Interviewer: The target is a DUF7710 domain-containing protein from an unclassified Variovorax.

Target sequence: MDEAKEVWVFNGSRAKFPSAIFVAKENALEWIEKYRLTGILTKYPVGVSVYEWSIQSGNFQVRLERDSTPDFIGNFSSAAQEHMHFENGTTASAPT

Starting binder sequence: SFEELLEAIKALFRRYGFEEDQIEFLKMFLISNEIELLSFTDSEEDKRKGKEFLRFGFFQAGVDVSDSEIESILDEILKLKKENQ

This is the structural model for those sequences.
Amino acid sequence: MDEAKEVWVFNGSRAKFPSAIFVAKENALEWIEKYRLTGILTKYPVGVSVYEWSIQSGNFQVRLERDSTPDFIGNFSSAAQEHMHFENGTTASAPT
Amino acid sequence: SFEELLEAIKALFRRYGFEEDQIEFLKMFLISNEIELLSFTDSEEDKRKGKEFLRFGFFQAGVDVSDSEIESILDEILKLKKENQ
């Protein structure tokens, strides 16, 4: 993995799709604070899927045929991605 | 087995009134995160981690739950893990 290849993706509390993507975490934080946003900011690897990233990092182990189906891979999500919850522009009381 | 644990957790989600499409998403989330789910103990540190784990999954599933409900669900999941060993 190339260390320069990650992004920060923001999802509002009611949105099914991200509303912003930033390369620099600091720029995401400034934007969230500026507009007093509520939602989740999540770090994503670039150039590798969350599925593959999770396998490579030891957070998921393929054991069943289901684990390699298009449906599973395409809908895969990981709780191990670094993320931050925001309320009105500041971190919520329950960040890890 | 892990499959038995999953079915028990789905039943738990149904008791909390989650919709079926939310429950199917959460099943996928739990399968995708099996290692972390199985790692949680009753320790104070793991309860904080487990609460955030569920909060993140519920946010993605579009489930609207309070912090106290998340804590209650986590406690029940930990109990189910012990029963399923």

Designer: All structures and binding changes here are computed predictions, not measurements.

Interviewer: The first mutant changes the binder's second helix: M to L at position 28 and I to D at position 35. M28 rests on the target's F72, and I35 on its N59 and F60. Would it improve on the starting design?

Designer: No, it's predicted to be a lateral change, so the start remains the running best. L28 only grazes the target's F72 and N75, while D35 forms a salt bridge with its R63. The charge pair may offset the lost packing.

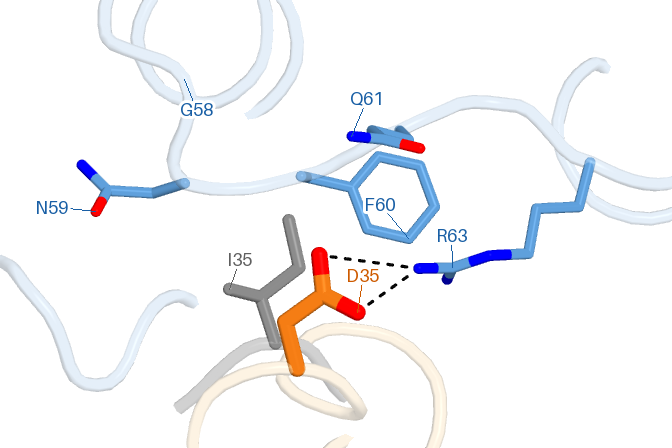
I to D at binder position 35 near the target's N59, F60 and R63, with the old side chain gray, the new one orange and target residues blue. Here and below, any dashes link polar atoms that lie close in one sampled model; only those that persist from model to model count as bonds in the text.

Interviewer: Next come E to Y at position 34 and I to V at position 35. E34 has a salt bridge with the target's R63, and I35 lies against its N59 and F60. Is this a poorer binder?

Designer: No, a computed equivalent, and it isn't kept. Y34 lies against the target's F60 and R63, hydrogen bonding to R63 and the Q61 backbone. The shorter V35 loses steady contact, so tyrosine may be covering for it.

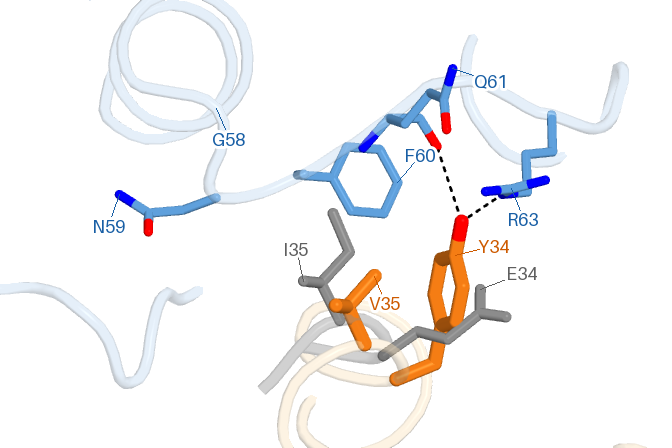
E to Y at position 34 and I to V at position 35, near the target's F60, Q61 and R63.

Interviewer: Predict the consequence of F to T at position 29 and N to T at position 33. Both original residues touch the target's A79. N33 also contacts its S78 and hydrogen bonds to the backbone of S77 and A79.

Designer: Probably weaker engagement, so both are dropped. The prediction finds no reliable placement for the binder. Threonine may be too short to replace either the ring or the amide's backbone bonds.

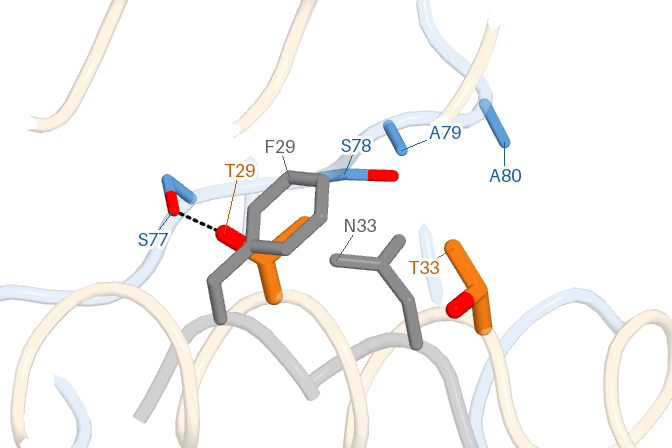
N to T at position 33 and F to T at position 29, near the target's S77 through A80.

Interviewer: In the third helix, take E to Q at position 52 and F to M at position 59. E52 hydrogen bonds to the target's H83 and H85 and touches T96, while F59 covers its S13, G39 and I40. Is this a stronger binder?

Designer: No, it's predicted to be weaker and is set aside. The binding position becomes uncertain. Losing the charge beside the histidines could matter, as could losing a flat ring over that patch of strand and loop.

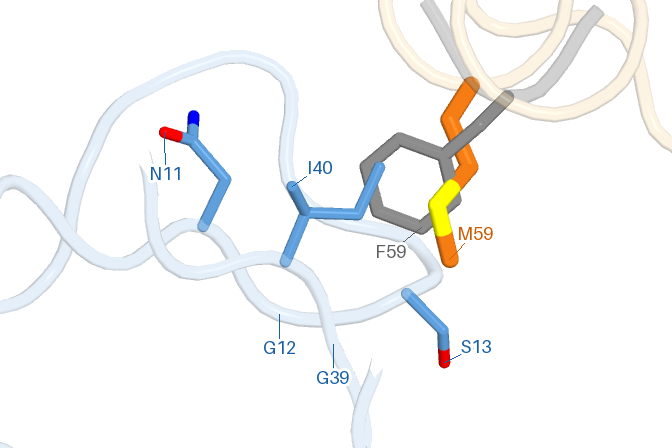
F to M at position 59, near the target's S13, G39 and I40.

Interviewer: Now N to H at position 33 and E to W at position 34. N33 holds the target's backbone at S77 and A79, and E34 pairs with its R63. Does the mutant lose affinity?

Designer: Yes, predicted affinity is lost, and the start stays. Again no dependable arrangement emerges. Both mutants replacing N33 fare this way, which suggests its amide matters, although each carries another substitution.

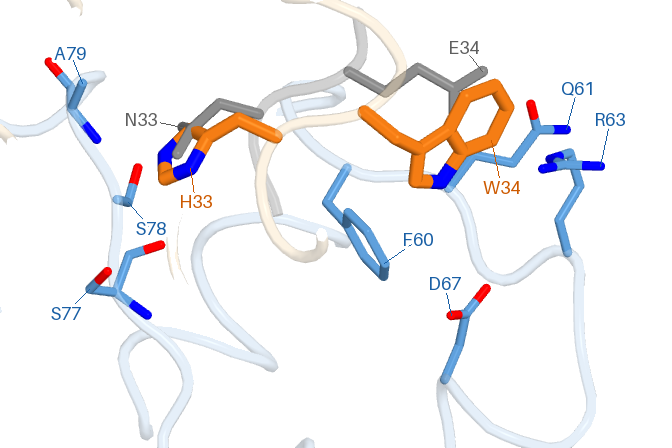
N to H at position 33 and E to W at position 34, near the target's R63, S77 and A79.

Interviewer: Tell me what S to A at position 32 and E to R at position 34 do to affinity. S32 sits against the target's F76, and E34 has that salt bridge to R63.

Designer: They raise predicted affinity greatly, giving a new running best. A32 still meets the target's F76, and alanine plausibly suits both the helix and that nonpolar ring. R34 lies against the target's R63 despite their shared positive charge, which doesn't explain a gain. Elsewhere, the binder's E3 forms a salt bridge with the target's R66, its K27 approaches that same arginine, and its Q60 hydrogen bonds to the target's S77. The binder may be seated differently, but neither substitution can be credited alone.

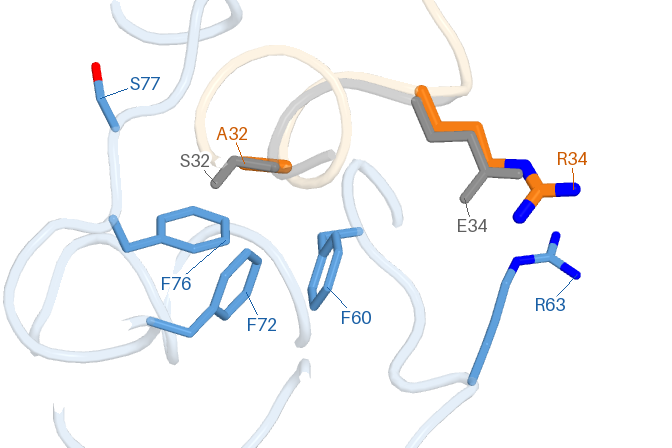
S to A at position 32 and E to R at position 34, near the target's R63 and F76.

Interviewer: Consider K to R at position 51 and Q to H at position 60. K51 has no lasting contact, and Q60 bonds to the target's S77. Would swapping the running best for this mutant improve our hit?

Designer: No, it's a predicted setback. R51 brushes the target's P95, and H60 skims its N11 and I40 without bonding to S77. The binder's E3 and K27 also lose contact with the target's R66. Perhaps the rigid histidine cannot reach where glutamine does.

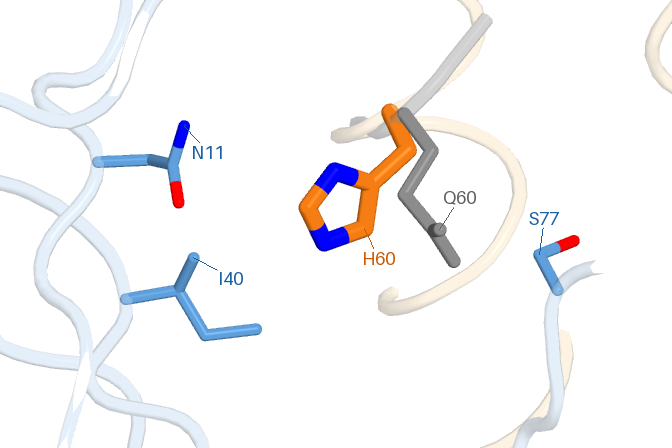
Q to H at position 60, near the target's N11, I40 and S77.

Interviewer: Then M to L at position 28 and E to D at position 52. M28 now touches the target's F72 and N75, and E52 hydrogen bonds to its S93. Is this a poorer binder than the running best?

Designer: No, it's modelled as equivalent, so nothing is carried forward. L28 keeps only the target's N75, and D52 bonds to its H83 instead of S93. The shorter acid seems to trade one partner for another.

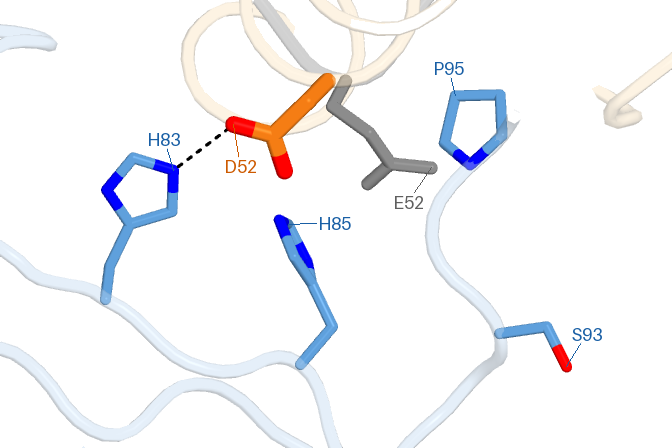
E to D at position 52, near the target's H83, H85 and S93.

Interviewer: Predict the consequence of F to W at position 25 with E to D at position 52. F25 lightly contacts the target's N75 and S77, and E52 bonds to its S93.

Designer: Probably stronger engagement, and this becomes the running best. W25 settles against the target's N75 and S77, D52 bonds to its H83 and H85, and the binder's F29 also reaches S77. The larger ring plausibly fills space that phenylalanine leaves open, though aspartate may contribute too.

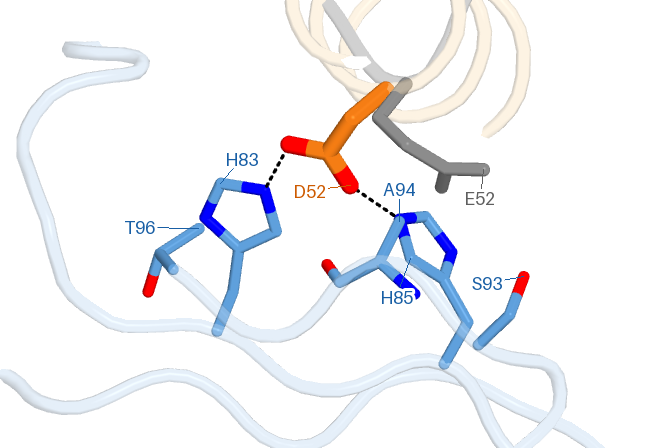
E to D at position 52, near the target's H83, H85 and S93.

Interviewer: On that background, take K to R at position 51 and Q to H at position 60. K51 is still free, and Q60 still bonds to the target's S77. Is this a stronger binder?

Designer: No, it's computed to be weaker and is discarded. R51 now rests on the target's P95 and T96 and bonds to the P95 backbone. But H60 only skims its N11 and I40, and both position 60 and the binder's F29 lose the target's S77. That loss seems to outweigh the arginine's contacts.

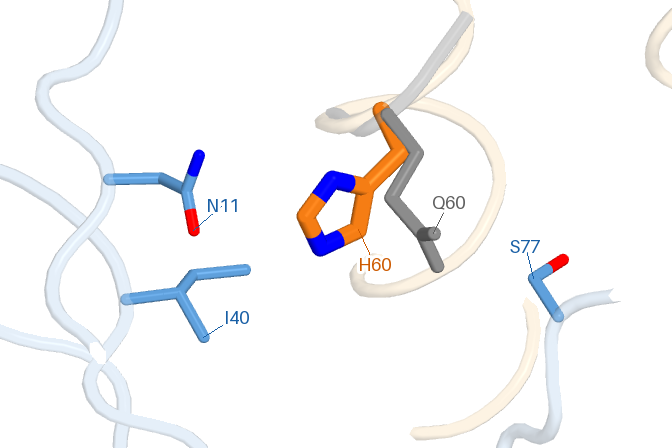
Q to H at position 60, near the target's N11, I40 and S77.

Interviewer: What about L to E at position 38 and K to R at position 51? Neither original residue steadily touches the target. Does this mutant lose affinity?

Designer: No, predicted affinity is preserved, and the running best stands. E38 makes no steady contact and R51 just brushes the target's P95. Both probably lie too far out to matter much here.

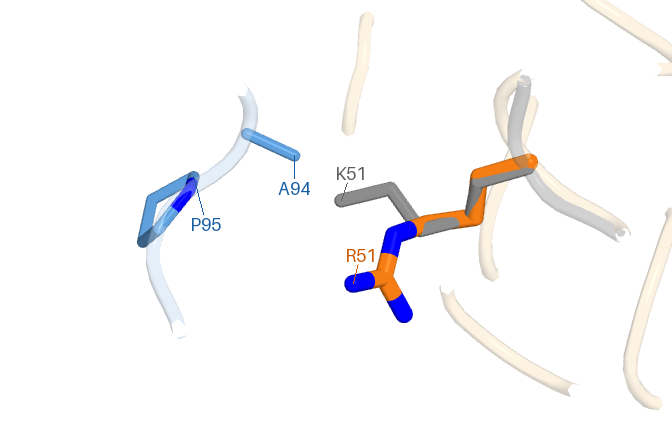
K to R at position 51, near the target's A94 and P95.

Interviewer: Repeat those two substitutions and add Q to H at position 60, where glutamine bonds to the target's S77. Tell me what that does to affinity.

Designer: It lowers predicted affinity, so none is kept. E38 and R51 behave as before, and H60 again grazes the target's N11 and I40 without holding S77. Packing shifts elsewhere, with some gains, but the binder's M28, F29 and N33 each give up a contact. Only histidine separates this mutant from the previous one, so here the drop can be assigned to it.

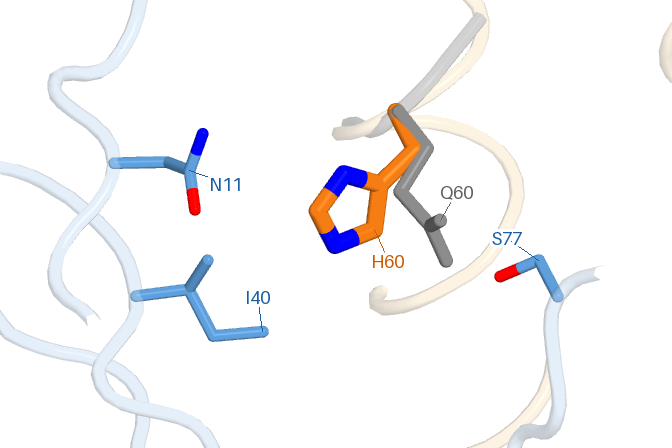
Q to H at position 60, near the target's N11, I40 and S77.

Interviewer: Next are M to I at position 28, L to E at position 38 and F to V at position 53. M28 lies on the target's F72 and N75, L38 is free, and F53 meets the target's A79. Would this mutant improve our hit?

Designer: Yes, it's a predicted improvement, and all three enter the running best. I28 and V53 keep the same partners, and E38 just reaches the target's R63. The binder's W25 gains a bond to the target's N75 backbone, and its I35 and D52 nestle against the target's F60 and H83. Its F29 and N33 lose packing around the target's A79. Compact side chains may let the helices settle better, but no substitution is isolated.

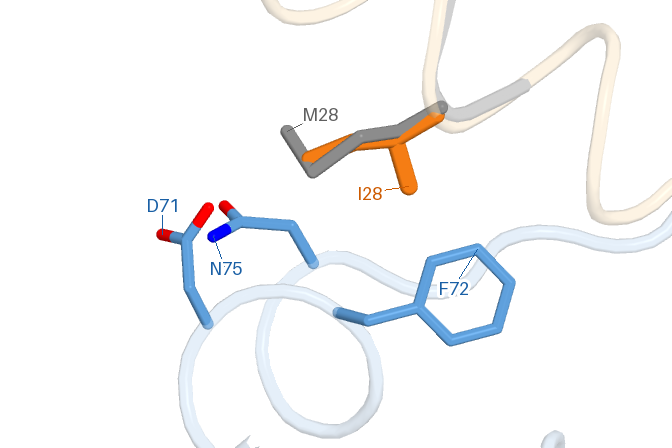
M to I at position 28, near the target's D71, F72 and N75.

Interviewer: Now A to R at position 32 and F to Y at position 56. A32 sits on the target's F76, and F56 among its I40, T42, S78, A79 and H83. Is this a poorer binder?

Designer: Yes, far poorer in the prediction, and it's dropped. R32 touches the target's F72 and F76 and bonds to its S77 and N75 backbone, while Y56 loses its T42. The binder's W25 loses the target's N75, and its E3 loses the salt bridge to R66. Arginine may crowd a spot suited to small residues, or tyrosine's hydroxyl may fit badly.

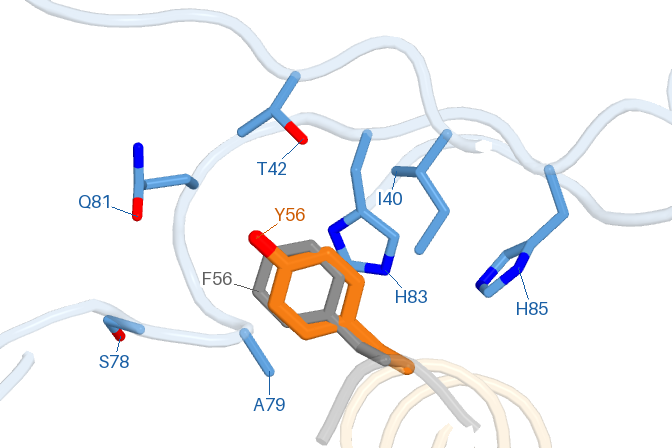
F to Y at position 56, near the target's I40, T42, A79 and H83.

Interviewer: Predict the consequence of E to D at position 3, E to F at position 36 and F to P at position 56. E3 pairs with the target's R66, E36 grazes its A79, and F56 fills the site around its I40 and H83.

Designer: Probably weaker engagement, so the running best is unchanged. D3 keeps the salt bridge, F36 finds no steady partner, and P56 retains only the target's H83. The binder's R34 gains contacts, including a salt bridge to the target's D67, but its D52 lets go of H83. Proline is the likeliest cause, since it removes the ring and tends to disrupt helices.

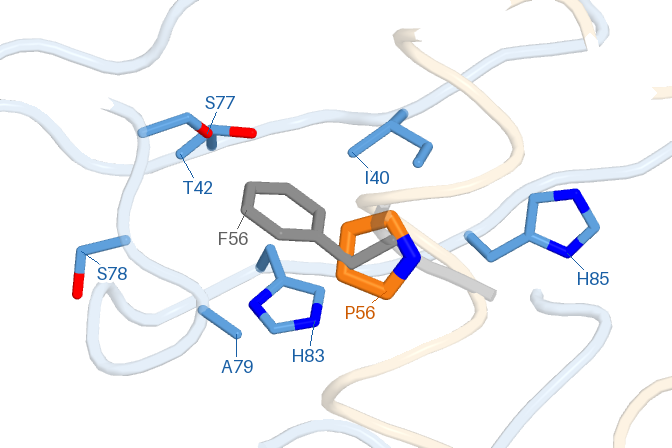
F to P at position 56, near the target's I40, T42, A79 and H83.

Interviewer: Take E to M at position 36 and V to A at position 63. E36 is just within reach of the target's A79, and the binder's V63 sits in a loop with no steady contact. Is this a stronger binder?

Designer: No, it's expected to bind about as well, and isn't adopted. M36 leans on the target's A80, A63 stays free, and the binder's R34 bonds to the target's Q61 backbone. These additions seem too peripheral to help.

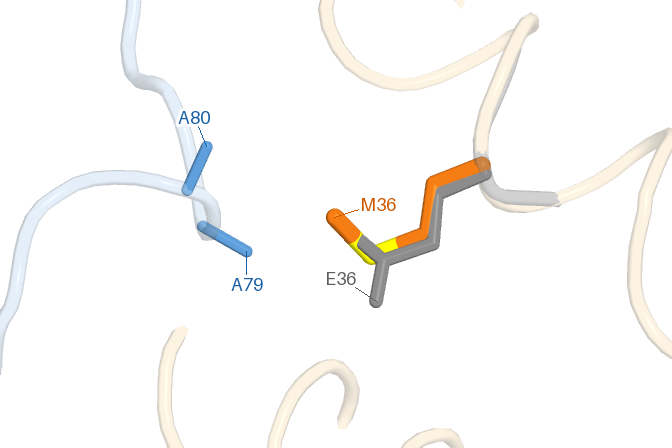
E to M at position 36, near the target's A79 and A80.

Interviewer: Then I to T at position 28, I to S at position 31 and E to N at position 36. I28 contacts the target's F72 and N75, I31 its R66 and F72, and E36 faintly its A79. Does the mutant lose affinity?

Designer: Yes, modelled affinity falls, so these are left behind. T28 keeps its partners, S31 touches the target's F72 and bonds to R66, and N36 has no steady contact. The binder's R34 gains contacts, but its W25 loses the target's N75. Small polar residues probably cover the target's F72 less well than isoleucines.

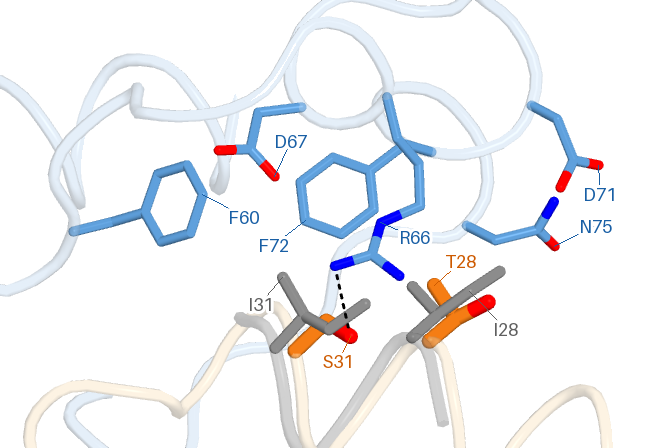
I to S at position 31 and I to T at position 28, near the target's R66, F72 and N75.

Interviewer: Tell me what I to K at position 28 and Q to D at position 60 do to affinity. I28 rests on the target's F72 and N75, and Q60 bonds to its S77.

Designer: They lower predicted affinity and aren't retained. K28 keeps that packing and bonds to the target's S77 and N75 backbone, and D60 still bonds to S77. The binder's W25 loses its backbone bond, and both W25 and F29 leave the target's S77, although F29 and R34 gain other contacts. Lysine may displace the tryptophan, or the new charges may be costly to bury.

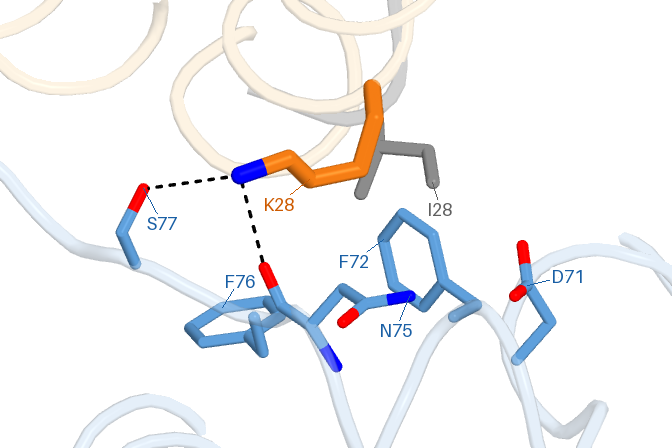
I to K at position 28, near the target's F72, N75 and S77.

Interviewer: Which design is best overall?

Designer: The one carrying W25, I28, A32, R34, E38, D52 and V53. It is predicted to bind far better than the start, with a confidently modelled interface.

Final sequence: SFEELLEAIKALFRRYGFEEDQIEWLKIFLIANRIELESFTDSEEDKRKGKDVLRFGFFQAGVDVSDSEIESILDEILKLKKENQ

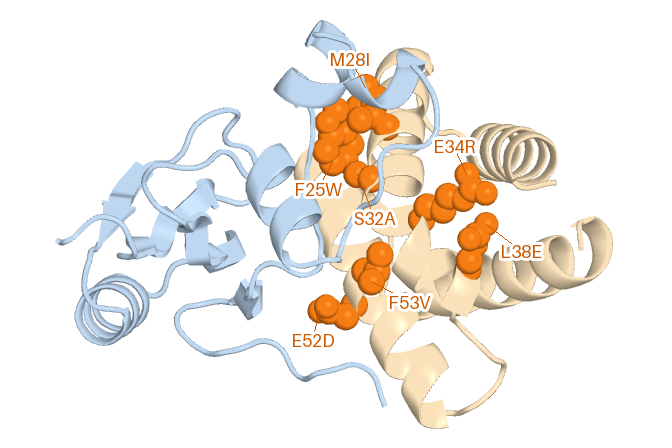
The whole final complex, with the target pale blue, the binder pale orange and side chains that differ from the start as orange spheres.

Interviewer: What does this target want from a binder?

Designer: The predictions favor nonpolar packing from two helices, backed by a few hydrogen bonds, though most substitutions come in groups, so individual preferences are inferences. On the second helix, they favor tryptophan at 25 against the target's N75 and S77, hydrophobic residues at 28 and 31 over its F72, and a small residue at 32 against its F76. Asparagine at 33 holds the target's backbone at S77 and A79.

On the third helix, they favor phenylalanines at 56 and 59 around the target's I40, an acid at 52 beside its H83, and glutamine at 60 for its S77. An acid at binder position 3 pairs with the target's R66, whereas position 34 needs no salt bridge to its R63.

The clearest thing to avoid is histidine at 60. The predictions also disfavor mutants with bulk at 32, polar residues at 28 or 31, or replacements for N33, F56 or F59, even when new hydrogen bonds appear.